The target is a YaeQ family protein from Motiliproteus, or possibly one domain of it: MARGSRIFKLKLYLSDMDRHCYEQLDLTLAQHPSESEQRLLTRLLAFGLEYEPGLAFGGGVSSTDEAPIWLRNDFDEVQHWIEIGQPDLERLAKLHKRHPRLSLYAYGANAHRWWHQHQASLSALPKLRFYQLDNTVIETLSEGLRSGAEVQLNRQDDLLYLSVADKQAEMPLTRLLPEA

The starting design is a 72-residue minibinder: MPKEIFLEFLEGLKEAKNEEELNDFYNHFNRIIFREYKKTSDPEEREEYKEMIEELFRAFARSKDRLAREAR

Predicted structure:
């Protein structure tokens, strides 16, 4: 089995005015050979949007015991589990029960349909914070993603300005759960 | 960071002639401010830099809206 994860060393310039969070972060991401560039970008953006000191990327894409992104305290107790994509609902419910904070960032061409198909089940998870990212923006910006890239993420009133290398886009940060 | 240099950044964004130039100026100026921000641990200086980062982005957003209206 290949251990051919591709290593991305990135600079993230984070300006989150909604949280008063401003950081320049030097990040290292491992891309598993089965992980698309769109998923990798989504992981990076979710990391920035949820950033607080101690937030970390998980170790493996195949492990059900490690989050894509998580915050753990000094005793290795998970404080926030952040999932990416369209996970199995039974697994998501177990994560919801087990952890004090659970967030999900959906992306991809099928994310909207997945949401509508599972809306009742997802809405039954009161602690879940569920976000959906614009597929066209993710596809476009992931084309600029390469090791050494500089990424800018600005948030104001839930409007995002994104720059990945020499590509730029705006999109809303769409929170589907909890409902307004 | 000298205030007069920051004011020049704001004027550059206001005077940008098209969206490509505006994006390039903003990205460049923002990197400079973050570089200085990362160098200091003094809480008052860090708050001043955060205010500069916010103000720079708001000026960028205003110029982006202006250029969009002029293009239409």
């Amino acid at each position: 089995m290949a251990r051919g994860s591709r290593i991305f060393k990135l600079k993230l310039y984070l300006s989150d005015m909604d949280r008063h969070c401003y950081e320049q972060l030097d990040l290292t991401l491992a891309q598993h050979p089965s992980e698309s560039e769109q998923r990798l970008l989504t992981r990076l953006l979710a990391f920035g949007l949820e950033y607080e000191p101690g937030l970390a990327f998980g170790g493996g894409v195949s492990s059900t015991d490690e989050a894509p992104i998580w915050l753990r305290n000094d005793f290795d107790e998970v404080q926030h589990w952040i999932e990416i994509g369209q996970p199995d609902l039974e697994r998501l419910a177990k994560l919801h029960k087990r952890h004090p904070r659970l967030s999900l960032y959906a992306y991809g061409a099928n994310a909207h349909r997945w949401w509508h198909q599972h809306q009742a089940s997802l809405s039954a998870l009161p602690k879940l914070r569920f976000y959906q990212l614009d597929n066209t923006v993710i596809e476009t910006l992931s084309e600029g993603l390469r090791s050494g890239a500089e990424v800018q993420l600005n948030r104001q009133d839930d409007l995002l300005y994104l720059s990945v290398a020499d590509k730029q886009a705006e999109m809303p940060l769409t929170r589907l759960l909890p409902e307004a | 960071m000298p205030k007069e240099i920051f004011l020049e950044f704001l004027e550059g964004l206001k005077e940008a002639k098209n969206e490509e130039e505006l994006n390039d100026f903003y990205n460049h100026f923002n990197r400079i401010i973050f570089r200085e921000y990362k160098k200091t641990s003094d809480p008052e200086e860090r708050e001043e830099y955060k205010e500069m980062i916010e103000e720079l982005f708001r000026a960028f957003a205003r110029s982006k809206d202006r250029l969009a209206r002029e293009a239409r």

The site lies mostly on the target's strands. The binder's second helix runs past target Tyr13, Gln24, Glu150, Gln152, Asn154 and Gln168, while its third helix meets target His20 and the loop residue Met17. Both helices touch target Tyr22 and Tyr161. All structures and binding effects described here are computed, not measured. Each trial edits the binder and is compared with the template, the best design up to that point.

Trial 1, Tyr26→Trp, is predicted to bind worse. In the second helix, binder Tyr26 hydrogen-bonds to target Asn154 and rests against target Tyr161. The variant has no reliable placement on the target, so its contacts are unknown, but the larger indole may fit this space poorly.

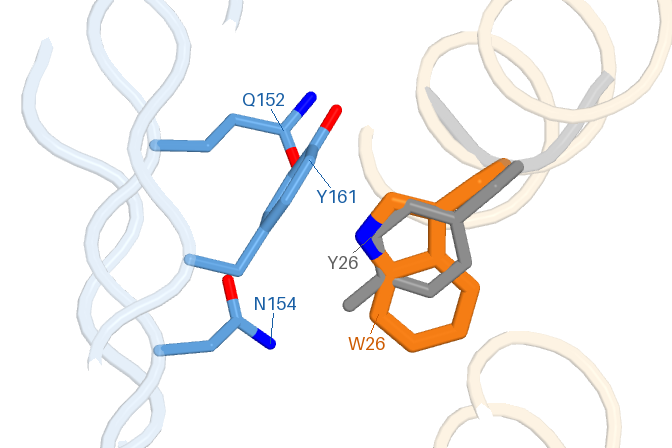
Tyr26→Trp overlaid on the template's pose near target Gln152, Asn154 and Tyr161, with the old side chain gray, the new one orange and target residues blue. These views use one predicted model apiece and draw its polar contacts as dashes; the description keeps to bonds found in a majority of the models.

Trial 2, Phe34→His + Ala61→Ile, gives a predicted loss. Binder Phe34, in the second helix, lies against target Tyr13, Tyr22, Glu23 and Gln24, whereas Ala61, in the third, makes no lasting contact. The variant's pose is uncertain, and the loss cannot be assigned to either edit.

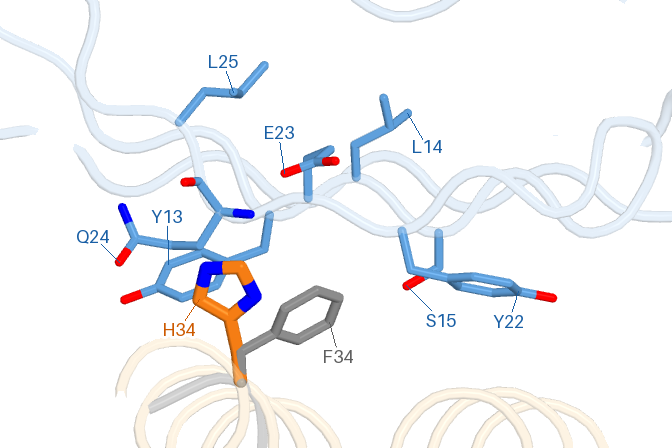
Phe34→His overlaid on the template's pose beside target Tyr13, Ser15 and Tyr22 to Leu25.

In trial 3, Arg31→Asn is computed to be unfavorable. Binder Arg31 reaches from the second helix to lie on target Tyr13 and form a salt bridge with target Glu150. No dependable pose emerges, but a short, neutral asparagine would presumably lack both the reach and the charge for this role.

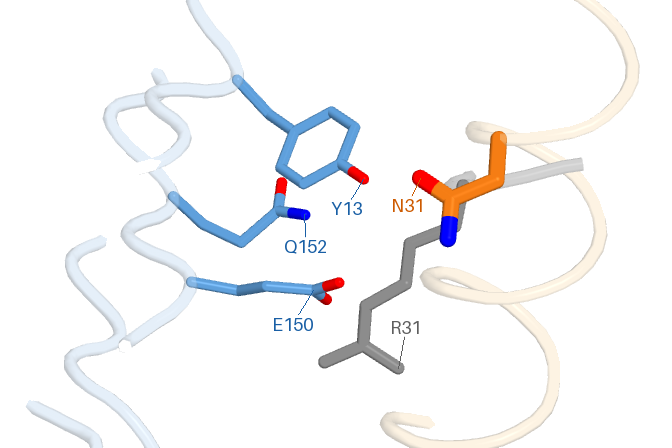
Arg31→Asn near target Tyr13, Glu150 and Gln152.

Trial 4, Lys50→Val + Phe57→Leu, is predicted to bind far better. Both positions are in the binder's third helix. Val50 keeps the lysine's contact with target Tyr22 without carrying a charge. Leu57 still touches target Met17 and Asn154 but gives up the phenylalanine's contacts with Gln156 and Tyr161. Binder Tyr26 now packs against target Asn154, and binder Arg58 against target Met17, while binder Lys64 loses its contact with target Glu170. Smaller nonpolar side chains may let the helices settle more comfortably, though neither edit is tested alone. This design becomes the template.

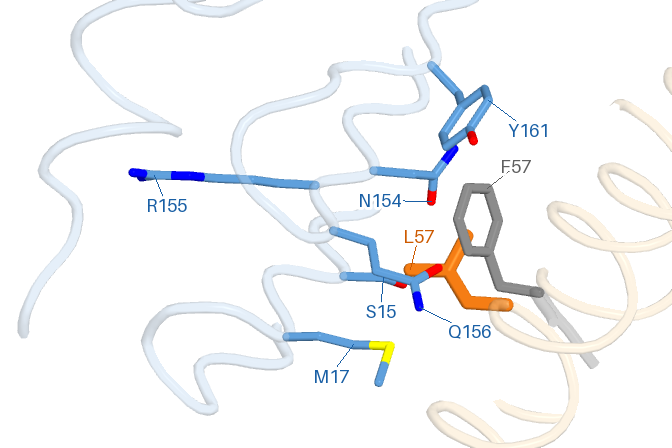
Phe57→Leu among target Met17, Asn154, Gln156 and Tyr161.

Trial 5, Glu54→Asp + Lys64→Arg, brings a large predicted loss. In the third helix, binder Glu54 hydrogen-bonds to target His20 and Tyr22 and lies against Met17, while binder Lys64 leans on target Tyr161. Both edits preserve charge, yet the pose becomes uncertain. Aspartate may be too short for those hydrogen bonds, although the arginine could also be responsible.

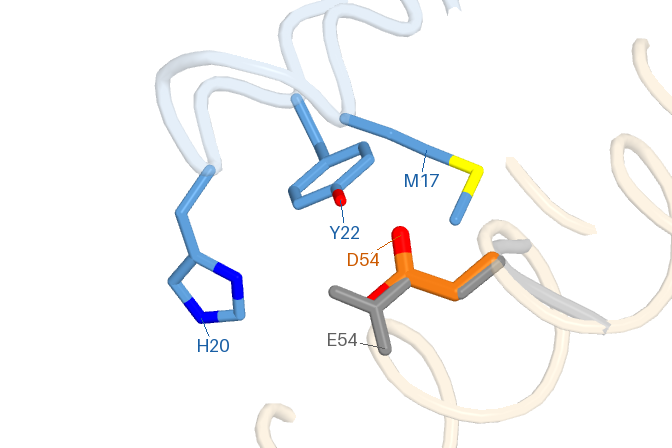
Glu54→Asp overlaid on the template's pose near target Met17, His20 and Tyr22.

Trial 6, Arg31→Met + Ala61→Gly + Lys64→Leu, is computed to be strongly unfavorable, and no clear pose is found. Methionine cannot make the salt bridge to target Glu150, which suggests, as in trial 3, that the charge matters. However, glycine may also weaken the helix where Ala61 grazes target Gln156 and Tyr161, and leucine alters the side chain next to Tyr161.

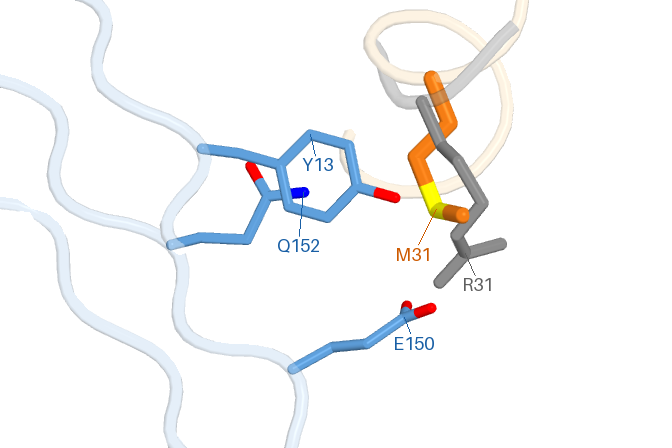
Arg31→Met near target Tyr13, Glu150 and Gln152.

For trial 7, Arg35→Glu, the prediction is much worse binding. Binder Arg35, in the second helix, has no steady partner in this template, and the glutamate gains hydrogen bonds to target Tyr13 and Gln24. At the same time, binder Phe34 and Lys38 lose, respectively, their packing and hydrogen bond with Gln24. New bonds can thus come at a neighbor's expense, and a negative charge may also suit the acidic surroundings poorly.

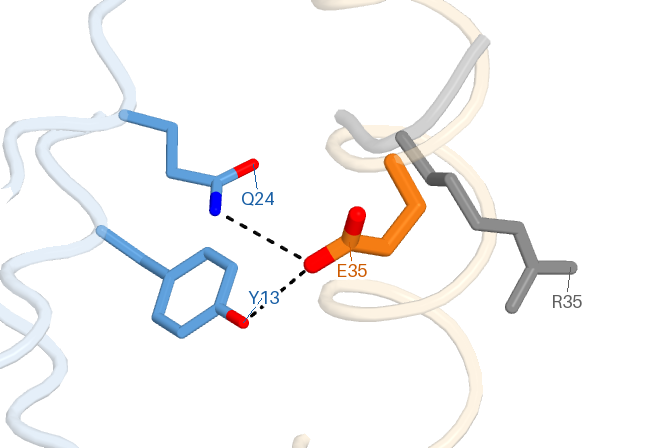
Arg35→Glu beside target Tyr13 and Gln24.

Trial 8, Asn23→Leu + Ile53→Tyr + Lys64→Met, is predicted to bind far worse. In the template, these binder positions touch target Gln168, Tyr22 and Tyr161, respectively. A bulky tyrosine might crowd Tyr22, but without a trustworthy pose the cause remains open.

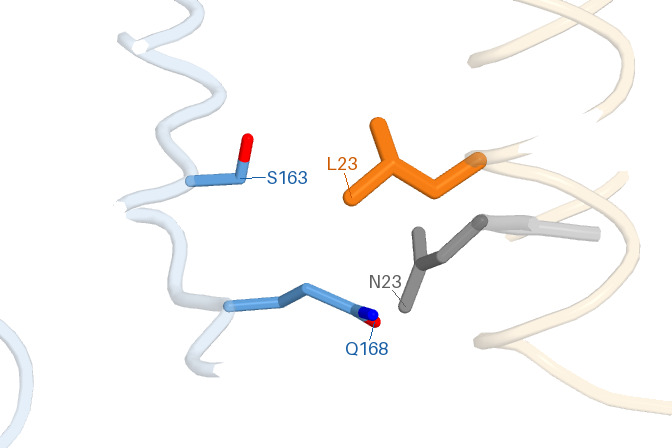
Asn23→Leu near target Ser163 and Gln168.

Trial 9, Phe34→Leu, yields a predicted loss. Leucine keeps the contacts with target Tyr13, Tyr22 and Gln24 but loses Glu23, which instead forms a salt bridge with binder Lys38. Along the same helix, binder Asn30 loses its hydrogen bond to target Gln152, and binder Tyr26 its packing on target Asn154. A flat ring may seat this helix better than a branched side chain does.

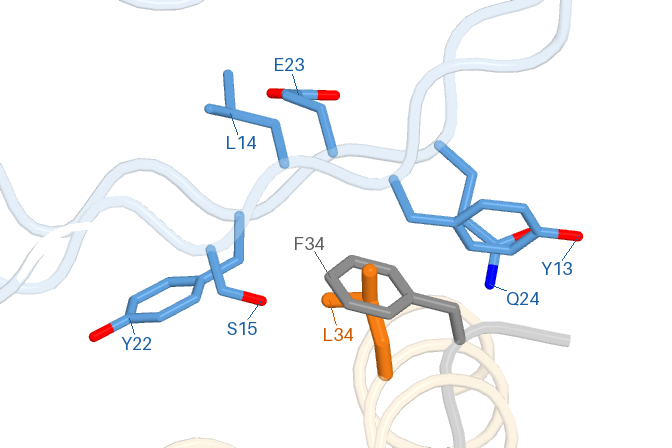
Phe34→Leu among target Tyr13 to Ser15 and Tyr22 to Gln24.

Trial 10, Asn27→Tyr + Tyr37→Val + Ile53→Phe, is computed to be very unfavorable. The binder shifts: position 27, in the second helix, moves from target Gln152 to Met17 and His20. Positions 37 and 53 both leave target Tyr22 for Tyr161, with Phe53 also reaching Gln152. Reshaping two of the side chains around Tyr22 may have dislodged the binder, though the edits cannot be separated.

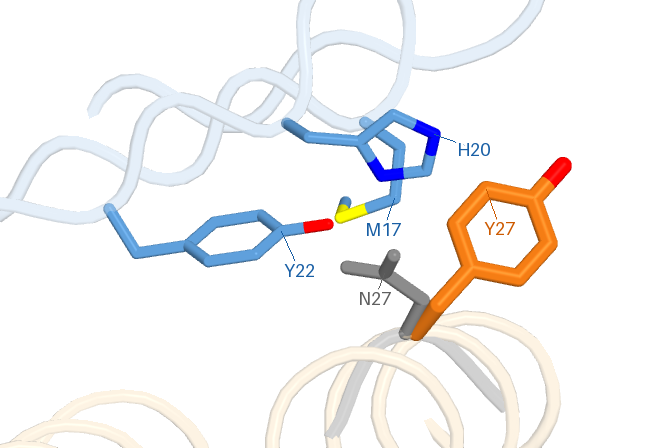
Asn27→Tyr, with the template laid onto the new pose, near target Met17, His20 and Tyr22.

In trial 11, Lys38→His produces a large predicted loss. From the second helix, binder Lys38 hydrogen-bonds to target Gln24 and forms a salt bridge with target Asp26. The variant has no well-defined pose. Histidine is shorter and mostly uncharged, so it probably cannot supply the salt bridge, on which this template may depend.

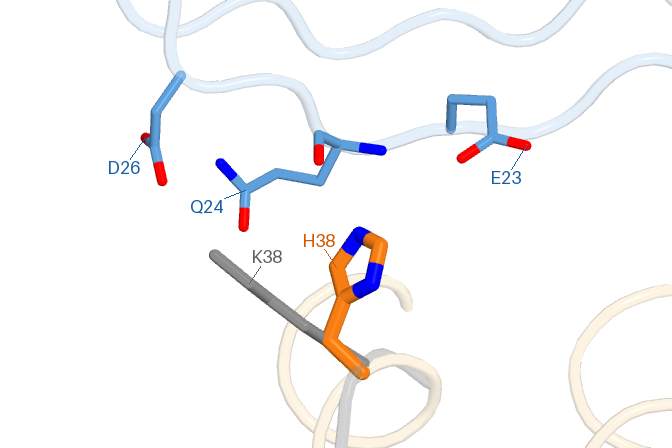
Lys38→His overlaid on the template's pose near target Glu23, Gln24 and Asp26.

Trial 12, Asn23→Thr + Asn30→Leu, leaves predicted binding about the same. The binder adopts a different pose, in which position 23 trades target Gln168 for His20, and position 30 trades a hydrogen bond to target Gln152 for packing against Met17. A similar outcome can therefore hide a different interface. The template is kept.

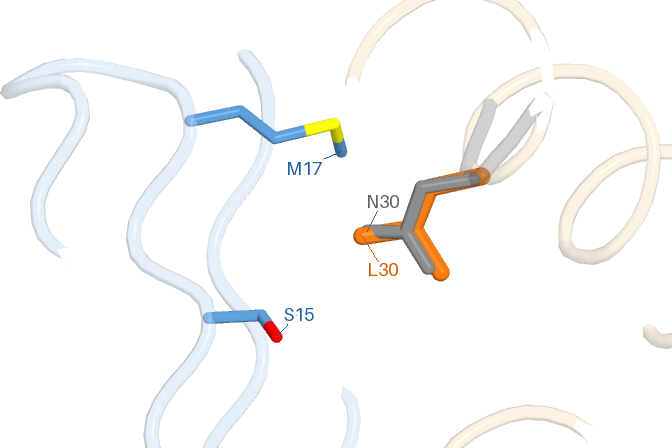
Asn30→Leu, with the template laid onto the new pose, near target Ser15 and Met17.

Trial 13, Lys38→Pro, is predicted to bind worse. Proline makes no lasting contact, so the links from this position to target Gln24 and Asp26 disappear, and it may also distort the helix. Binder Arg31 comes off target Tyr13 as binder Asn30 moves onto it, a rearrangement that apparently does not compensate.

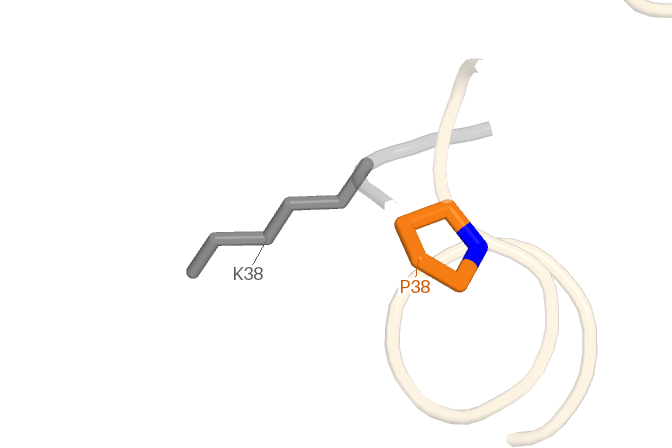
Lys38→Pro, with the template laid onto the new pose and no target residue near enough to draw.

Trial 14, Tyr26→Phe + Asn27→Phe + Lys38→His, gives a predicted gain. Binder Phe26 loses the hydrogen bond to target Asn154 but stays packed against it. Binder Phe27 retains the backbone hydrogen bond and packing with target Gln152, and its ring spreads over Tyr161, Leu162, Ser163 and Gln168. Binder Asp24 and Asn30 gain hydrogen bonds to target Gln168 and Asn154, respectively. His38 merely rests against target Gln24.

Since Lys38→His alone was strongly unfavorable in the predictions, the phenylalanines probably supply the gain, perhaps by giving the helix enough hold to do without the salt bridge. All three edits pass into the new template.

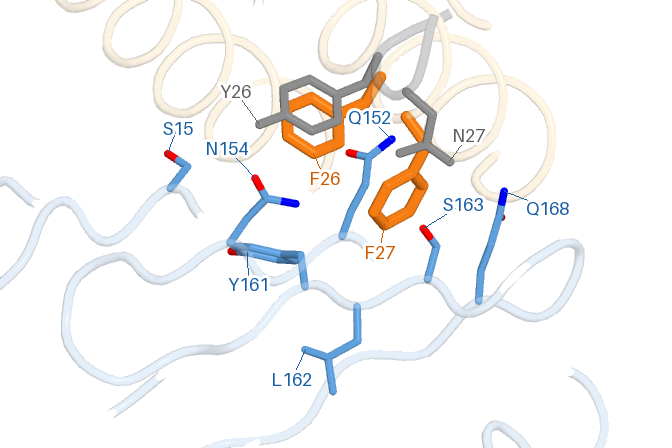
Asn27→Phe and Tyr26→Phe near target Gln152, Asn154, Tyr161 to Ser163 and Gln168.

Trial 15, Phe26→Ser + Arg58→Glu, is computed to be highly unfavorable. Serine gives up the packing on target Asn154 and only brushes Gln152. Glutamate scarcely reaches target Met17, against which the arginine lay. Binder Asp24 also loses its bond to target Gln168, and binder Arg31 and Arg35 lose contacts with target Tyr13. Reduced packing from both helices may loosen the whole interface.

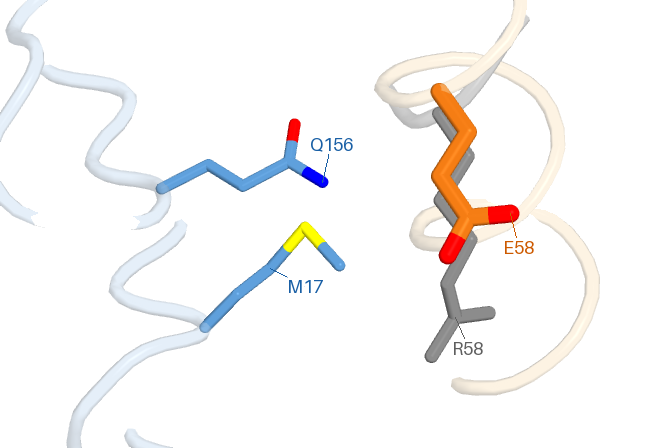
Arg58→Glu near target Met17 and Gln156.

With trial 16, Phe27→Leu + Glu54→Pro + Phe60→Leu, predicted binding falls sharply and the pose is unresolved. The edits remove both binder rings that lie on target Tyr161, along with the carboxylate that bonds to target His20 and Tyr22. They also place a proline within the third helix. Any of these could account for the loss.

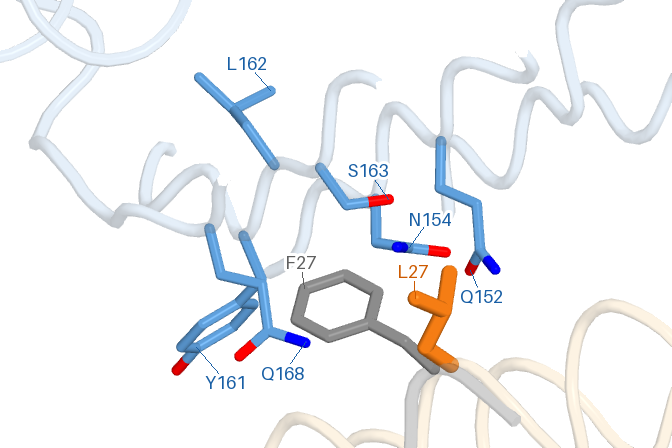
Phe27→Leu overlaid on the template's pose near target Gln152, Tyr161 to Ser163 and Gln168.

Trial 17, Phe34→His, is predicted to bind better. Histidine keeps the packing against target Tyr13 and Leu14, loses Glu23, and turns a simple contact with Ser15 into a hydrogen bond. Binder Arg35 also packs against target Tyr13. The imidazole seems to offer both the flat face that leucine lacked and a polar partner for the serine. The same edit was part of the predicted loss in trial 2, so either Ala61→Ile or the earlier template probably made the difference. Here it is kept.

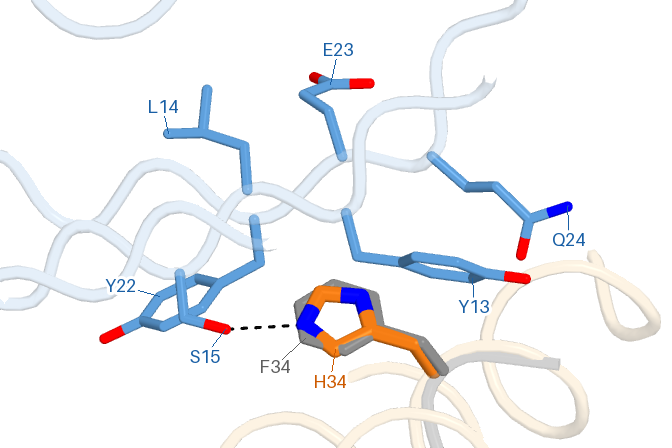
Phe34→His among target Tyr13 to Ser15 and Tyr22 to Gln24.

The best design carries Tyr26→Phe + Asn27→Phe + Phe34→His + Lys38→His + Lys50→Val + Phe57→Leu. It has a confidently modelled interface and is predicted to bind far better than the starting design: MPKEIFLEFLEGLKEAKNEEELNDFFFHFNRIIHREYHKTSDPEEREEYVEMIEELLRAFARSKDRLAREAR

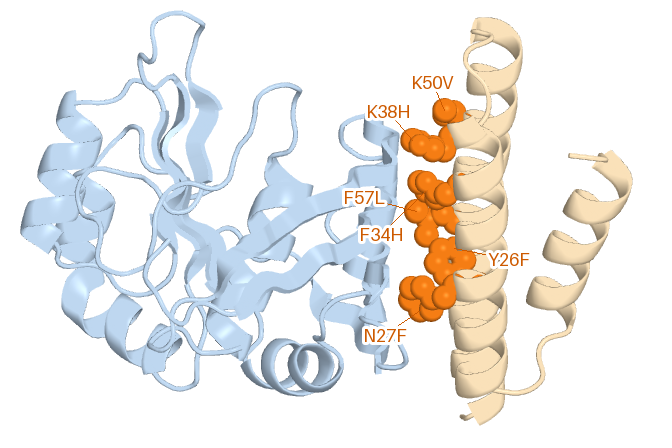
The final complex, with the target pale blue, the binder pale orange and the side chains that differ from the start as orange spheres.

On the binder's second helix, the predictions favor phenylalanines at 26 and 27, against target Asn154 and the surface around Tyr161. They also favor a small polar ring at 34 beside target Ser15, and arginines at 31 and 35, which in the final design lie on target Tyr13 and pair with Glu150. On the third helix, they favor compact nonpolar side chains at 50 and 57, next to target Tyr22 and Met17. Binder Tyr37 and Ile53 against target Tyr22, and binder Glu54 bonded to target His20 and Tyr22, appear worth keeping, though they were changed only alongside other residues.

The predictions argue against tryptophan at binder position 26, a neutral side chain at 31, leucine at 34, glutamate at 35 and proline at 38. Replacing binder Lys38 with histidine is computed to be tolerated only together with the phenylalanines at 26 and 27.